# Redesigning a minibinder against a YecH family metal-binding protein

Target, a bacterial YecH family metal-binding protein: MSEDNKQIHGHAVMDMMIAADKPYSRETLRAEIIQRYGEDARFYTCSASDLDADELIDFLEAHGKFAGADSSFRVDPSKRCADDE

Starting minibinder: SNMSLAELKALLREAAKNIGIKDGELTKANLRSSKTKKKYFKIGVALMKALRAGMSDKTIKEAIKEVAKERGVELSDKSADALIEVAKEWLAHP

Every structure and every change in binding described here was predicted by computer, not measured.

## Helix 3 and the target's Phe59

The first candidate, M48F, replaced a methionine in binder helix 3 that lay against the target's Phe59, Ala62 and His63. The modelled interface deteriorated, and the starting design remained the running best. The complex could not be placed reliably, so the new contacts were unknown. A rigid ring may fit poorly where a flexible methionine can bend between its neighbours.

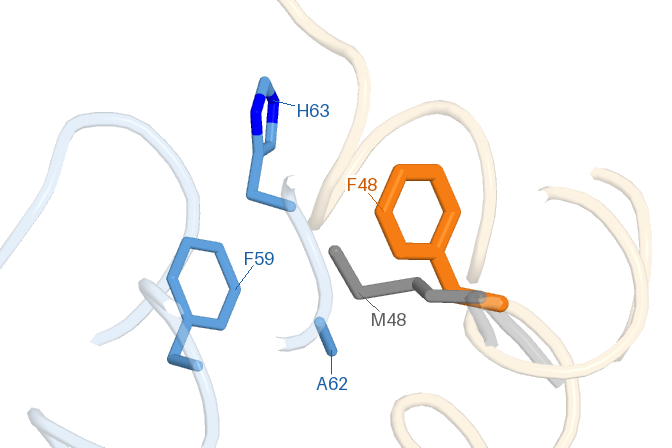
M48F laid onto the earlier pose by target Phe59, Ala62 and His63, with the old side chain gray, the new one orange and target residues blue. Throughout, dashed lines are the polar contacts of just the one model drawn; the description keeps to bonds found in a majority of the models.

F41L/M48I/K49R altered the same helix. Phe41 had covered the target's Ala48, Leu51, Glu55 and Phe59, Met48 had its original contacts, and Lys49 had rested on target Ala62. This candidate was far inferior by the score and was dropped. No dependable pose emerged. Shrinking Phe41 and branching residue 48 could both have spoiled the hydrophobic fit, but their effects were not separated.

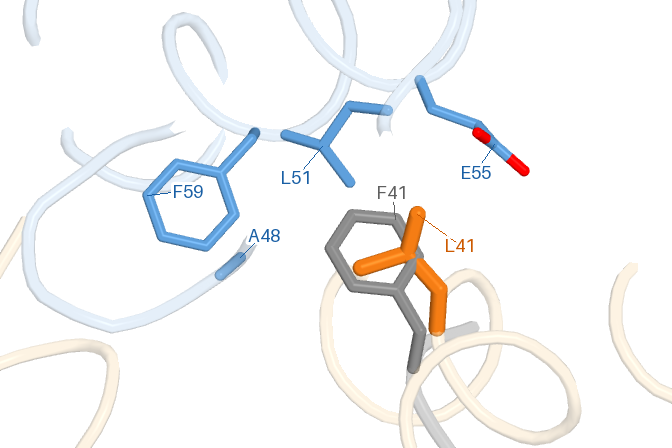
F41L beside target Ala48, Leu51, Glu55 and Phe59.

## The C-terminal residue

P94L changed the binder's terminal proline, which had touched the target's His63 and Asp83 and made a main-chain hydrogen bond with its Cys46. The modelled interface improved, making this the running best. Leu94 kept that bond and nestled among target His11, Met14, Thr45, Phe59, Leu60, His63 and Lys65. Binder His93 gained contact with Cys46 and moved its backbone hydrogen bond from target Ser47 to His63. Leucine probably filled a partly hydrophobic pocket beyond the reach of proline's compact ring.

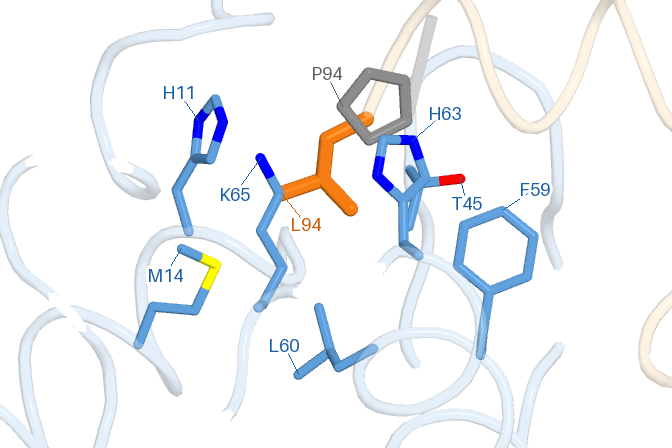
P94L among target His11, Met14, Thr45, Phe59, Leu60, His63 and Lys65.

## Position 52 and the target's Ala62 to Gly64

In I21L/K35E/R52N, only Arg52 of helix 3 had a steady hold on the target, lying against His63 and Gly64. The modelled interface was essentially unchanged, so the substitutions were not kept. Asn52 hydrogen-bonded to the backbone of target Ala62 and His63, while binder Leu94 lost touch with target Met14. The new polar bonds may simply have offset the lost packing.

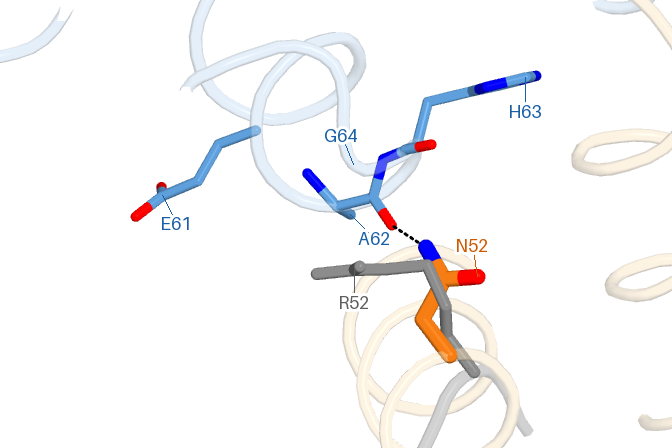
R52N near target Glu61, Ala62, His63 and Gly64.

K35E/R52N/A92K repeated two of those substitutions and also replaced Ala92 in helix 5, which had grazed target Asp83. Again the score hardly moved, and the running best stood. Asn52 bonded to the target's Ala62 backbone and binder Lys49 formed a salt bridge with target Glu61, but Leu94 again lost Met14. Lys92 found no lasting partner, a reminder that a nearby opposite charge does not guarantee a salt bridge.

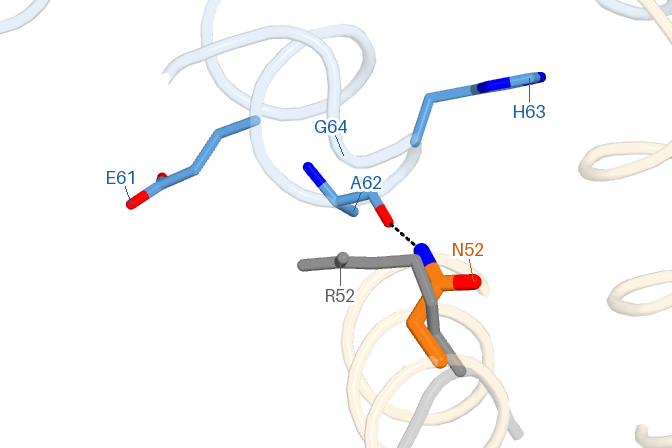
R52N alongside target residues Glu61 to Gly64.

R52N/L91Y/A92I paired the same changes of position at 52 and 92 with one at Leu91 in helix 5, whose backbone had hydrogen-bonded to target His63. The modelled interface deteriorated sharply, and the candidate was discarded. Its binding pose was uncertain. Since Asn52 had been tolerated twice, suspicion fell on the bulkier Tyr91 or the β-branched Ile92.

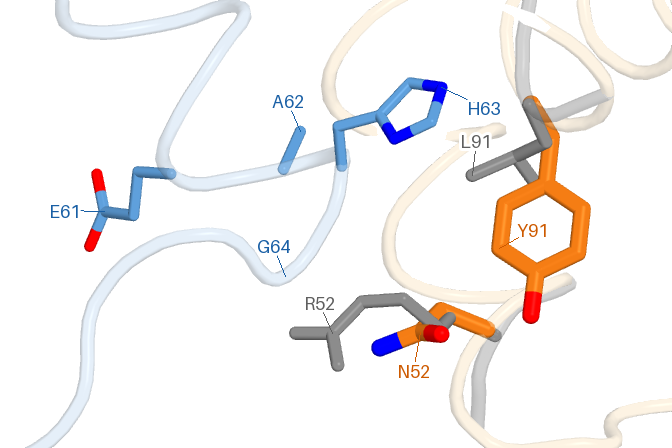
R52N/L91Y with target Glu61, Ala62, His63 and Gly64.

S33K/K39L/R52N combined the replacement of Arg52, still lying on target His63 and Gly64, with substitutions at a loop serine and a helix 3 lysine that had no steady target contact. This candidate was superior by the score and became the running best. Asn52 bonded to the target's Ala62 backbone, Lys49 paired with target Glu61, and Leu94 exchanged target Met14 for His9. The same bond and salt bridge had appeared earlier without a gain, so Lys33 or Leu39 may have helped indirectly, although neither engaged the target.

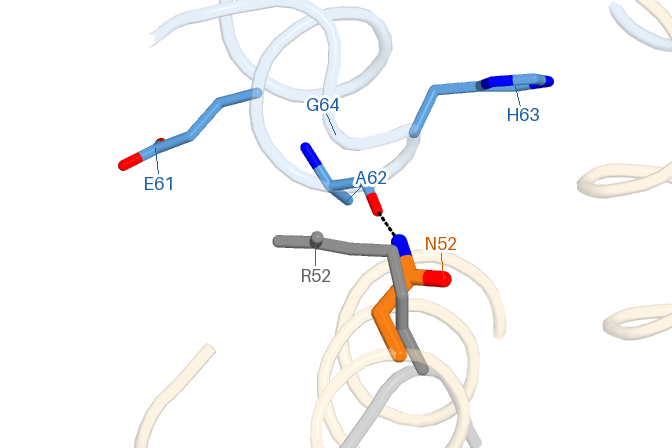
R52N next to the target segment from Glu61 to Gly64.

## Helix 5, the tail and the rim of the site

K38M/N52A/L91Q replaced three interface residues. Lys38 had formed a salt bridge with target Glu55 and a hydrogen bond to the Asp50 backbone, though it sat near the target's like-charged Arg42. Asn52 had bonded to target Ala62, and Leu91 had both touched and bonded to target His63. The result was far inferior by the score and was set aside. With no trustworthy pose, the cause stayed open, but the candidate had given up two hydrogen-bonding side chains and a hydrophobic one together.

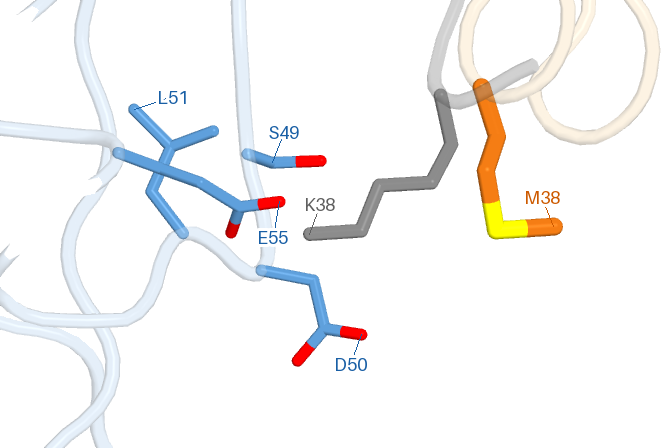
K38M laid onto the earlier pose by target Ser49, Asp50, Leu51 and Glu55.

L94E put a negative side chain in place of the leucine enclosed by target His9, His11, Thr45, Phe59, Leu60, His63 and Lys65. The modelled interface deteriorated, so leucine stayed. Glu94 made hydrogen bonds with target Thr45, Cys46, Ser47 and Lys65 and still touched Phe59 and His63, but no longer reached His9, His11 or Leu60. The added bonds probably could not repay the lost packing and the cost of stripping water from a carboxylate.

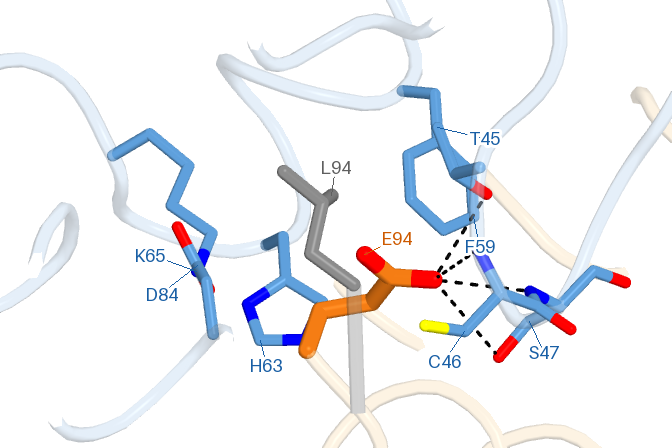
L94E with target Thr45, Cys46, Ser47, Phe59, His63, Lys65 and Asp84.

L91A trimmed the leucine that leaned on target His63 and bonded to it through the backbone. This lone substitution made the modelled interface deteriorate greatly, and it was rejected. Ala91 preserved the hydrogen bond but not the packing, and Leu94 lost contact with target His9. The leucine side chain therefore seemed important, perhaps both for covering His63 and for steadying the tail.

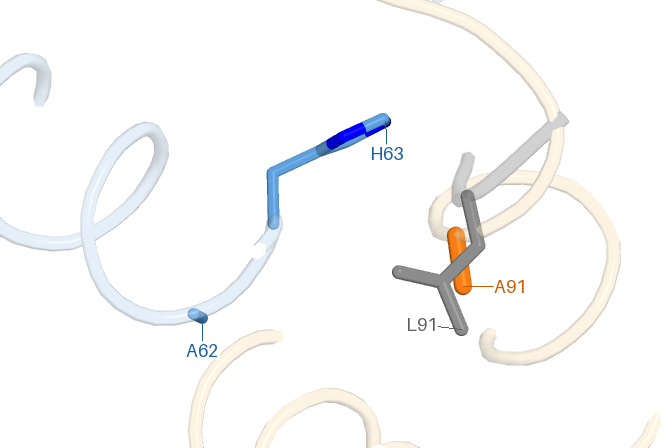
L91A beside target Ala62 and His63.

## The binder's framework and its contact face

G20D/L39K/S79G changed a loop glycine, Leu39 in helix 3 and Ser79 in helix 5, none of them in steady contact with the target. The candidate was inferior by the score and was not kept. The new residues also stayed clear of the target, so contacts offered no explanation. Glycine tends to destabilize helices, and returning to Lys39 may have undone an earlier benefit, but neither idea was tested alone.

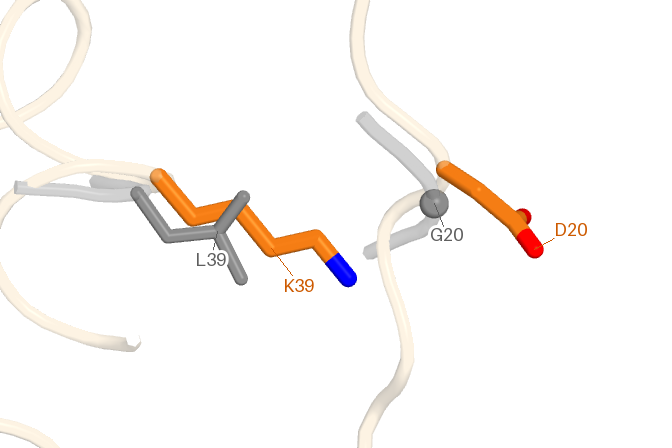
G20D/L39K, with no target residue near enough to be drawn.

K37E/M48I/N52S altered the contact face of helix 3. Lys37 had touched target Ser47 and bonded to its backbone, Met48 had lain on target Phe59, Ala62 and His63, and Asn52 had bonded to target Ala62. The modelled interface deteriorated severely, leaving the running best in place. The pose could not be determined with confidence. Glutamate cannot donate lysine's hydrogen bond, and Ile48 had featured in an earlier large loss, so either could have contributed.

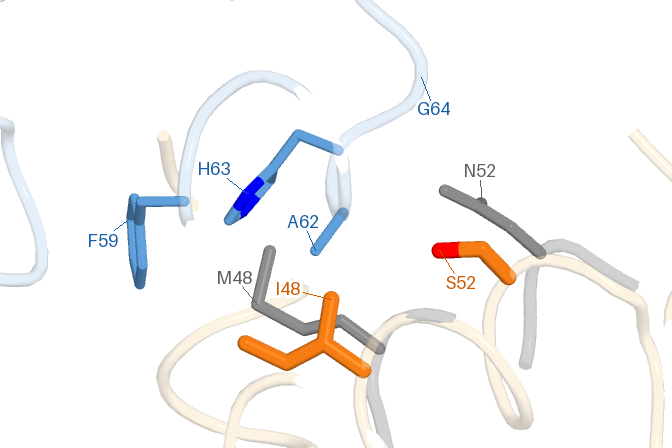
M48I/N52S near target Phe59, Ala62, His63 and Gly64.

K35E/G44F/E74K involved two helix 3 residues and a loop glutamate, all without lasting target contacts. The modelled interface improved, and all three substitutions entered the running best. None of the new side chains engaged the target, although binder Trp90 gained contact with target Ala48 and binder Met48 lost target His63. These small shifts did not clearly explain the gain. Replacing a helical glycine may have firmed up the fold, but G44F was never tested by itself.

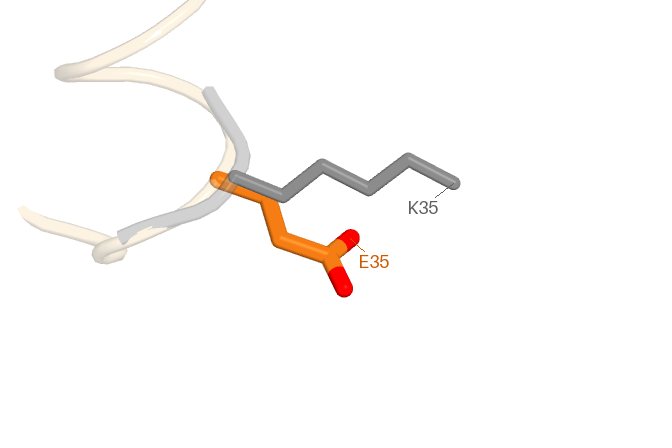
K35E, with no target residue within drawing range.

## The pocket around position 94 and the outer surface

N52Q/A80V/L94P lengthened the asparagine bonded to target Ala62, changed a helix 5 alanine away from the interface, and restored proline in place of the pocket-filling leucine. It proved far inferior by the score and was abandoned. Gln52 only brushed target Ala62, His63 and Gly64, while Pro94 touched just His63 and lacked the main-chain bond to Cys46. Elsewhere, binder Lys37 lost its bond to target Ser47, and Phe41 and Trp90 left target Ala48, despite a few new contacts. Emptying the pocket probably accounted for part of the loss, given the earlier effect of P94L.

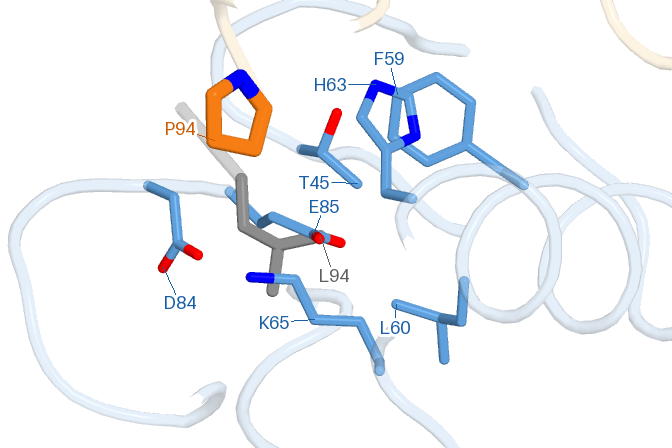
L94P with target Thr45, Phe59, Leu60, His63, Lys65, Asp84 and Glu85.

L91I/A92K/L94N replaced the leucine on target His63, an alanine now without steady contacts, and the leucine in the pocket. The modelled interface deteriorated, and the running best was retained. Ile91 kept the backbone bond to His63 but lost the packing. Asn94 hydrogen-bonded to target Thr45, Cys46, Ser47 and Lys65 while missing His9, His11 and Leu60, and binder Lys37 and His93 each lost a hydrogen bond. As with Glu94, polar bonds seemed a poor exchange for nonpolar bulk, though Ile91 may have shared the cost.

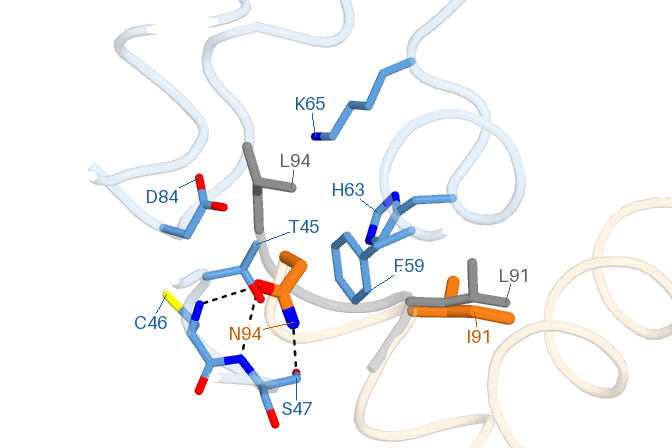
L94N/L91I with target Thr45, Cys46, Ser47, Phe59, His63, Lys65 and Asp84.

G20K/N30E/K58A changed residues in a loop, helix 2 and helix 4 that had no steady target partners. The candidate was about equal by the score and was not adopted. Its new residues likewise made no lasting contact, consistent with a surface that had little influence on the interface.

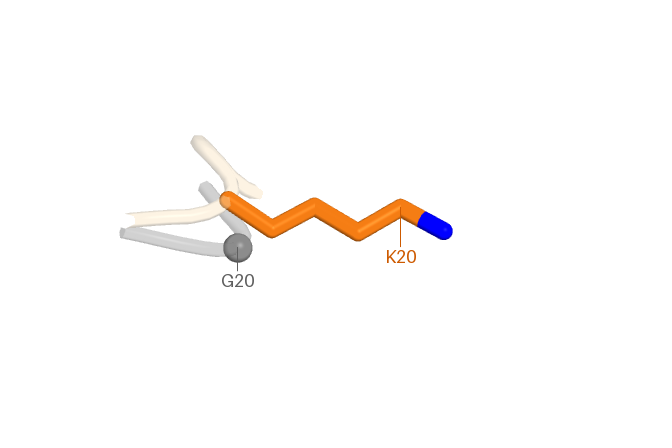
G20K, with no target residue close enough to be shown.

## What the target favors

The best design overall carried S33K/K35E/K39L/G44F/R52N/E74K/P94L. It was far superior to the starting design by the score, and its interface was predicted with confidence.

Final minibinder: SNMSLAELKALLREAAKNIGIKDGELTKANLRKSETKKLYFKIFVALMKALNAGMSDKTIKEAIKEVAKERGVKLSDKSADALIEVAKEWLAHL

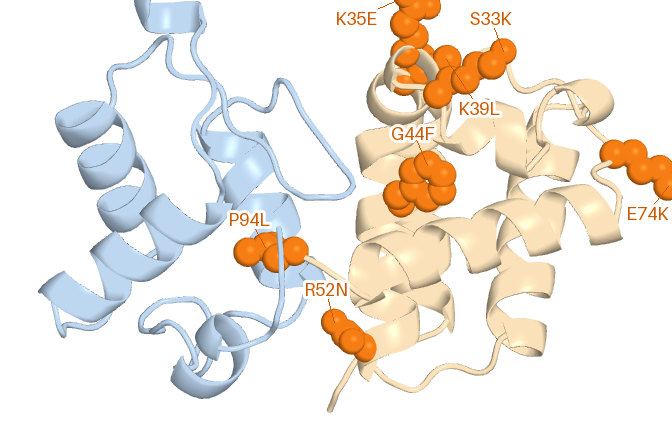
The whole final complex, with the target pale blue, the binder pale orange and side chains that differ from the start as orange spheres.

The predictions favored a hydrophobic grip around the target's Phe59 and His63. Single substitutions gave the clearest evidence. Binder position 94 preferred leucine, which filled the pocket lined by target His9, His11, Thr45, Phe59, Leu60 and His63, over proline or glutamate. Position 91 needed leucine's bulk rather than alanine, and position 48 preferred flexible methionine to phenylalanine. The aromatic Phe41 and Trp90 completed the cover over target Ala48 and Phe59, though neither was varied alone.

Around this core, the favored model had binder Lys37 bonded to target Ser47, Lys49 paired with target Glu61, Asn52 bonded to target Ala62, and the backbone of the binder's tail bonded to target Cys46 and His63. Position 52 also tolerated arginine. The predictions argued against trading pocket packing for hydrogen bonds, shrinking Leu91, or putting rigid or β-branched side chains at position 48, the latter seen only in combinations. Substitutions away from the interface shifted predicted binding in both directions, so the framework mattered too, for reasons the contacts did not reveal.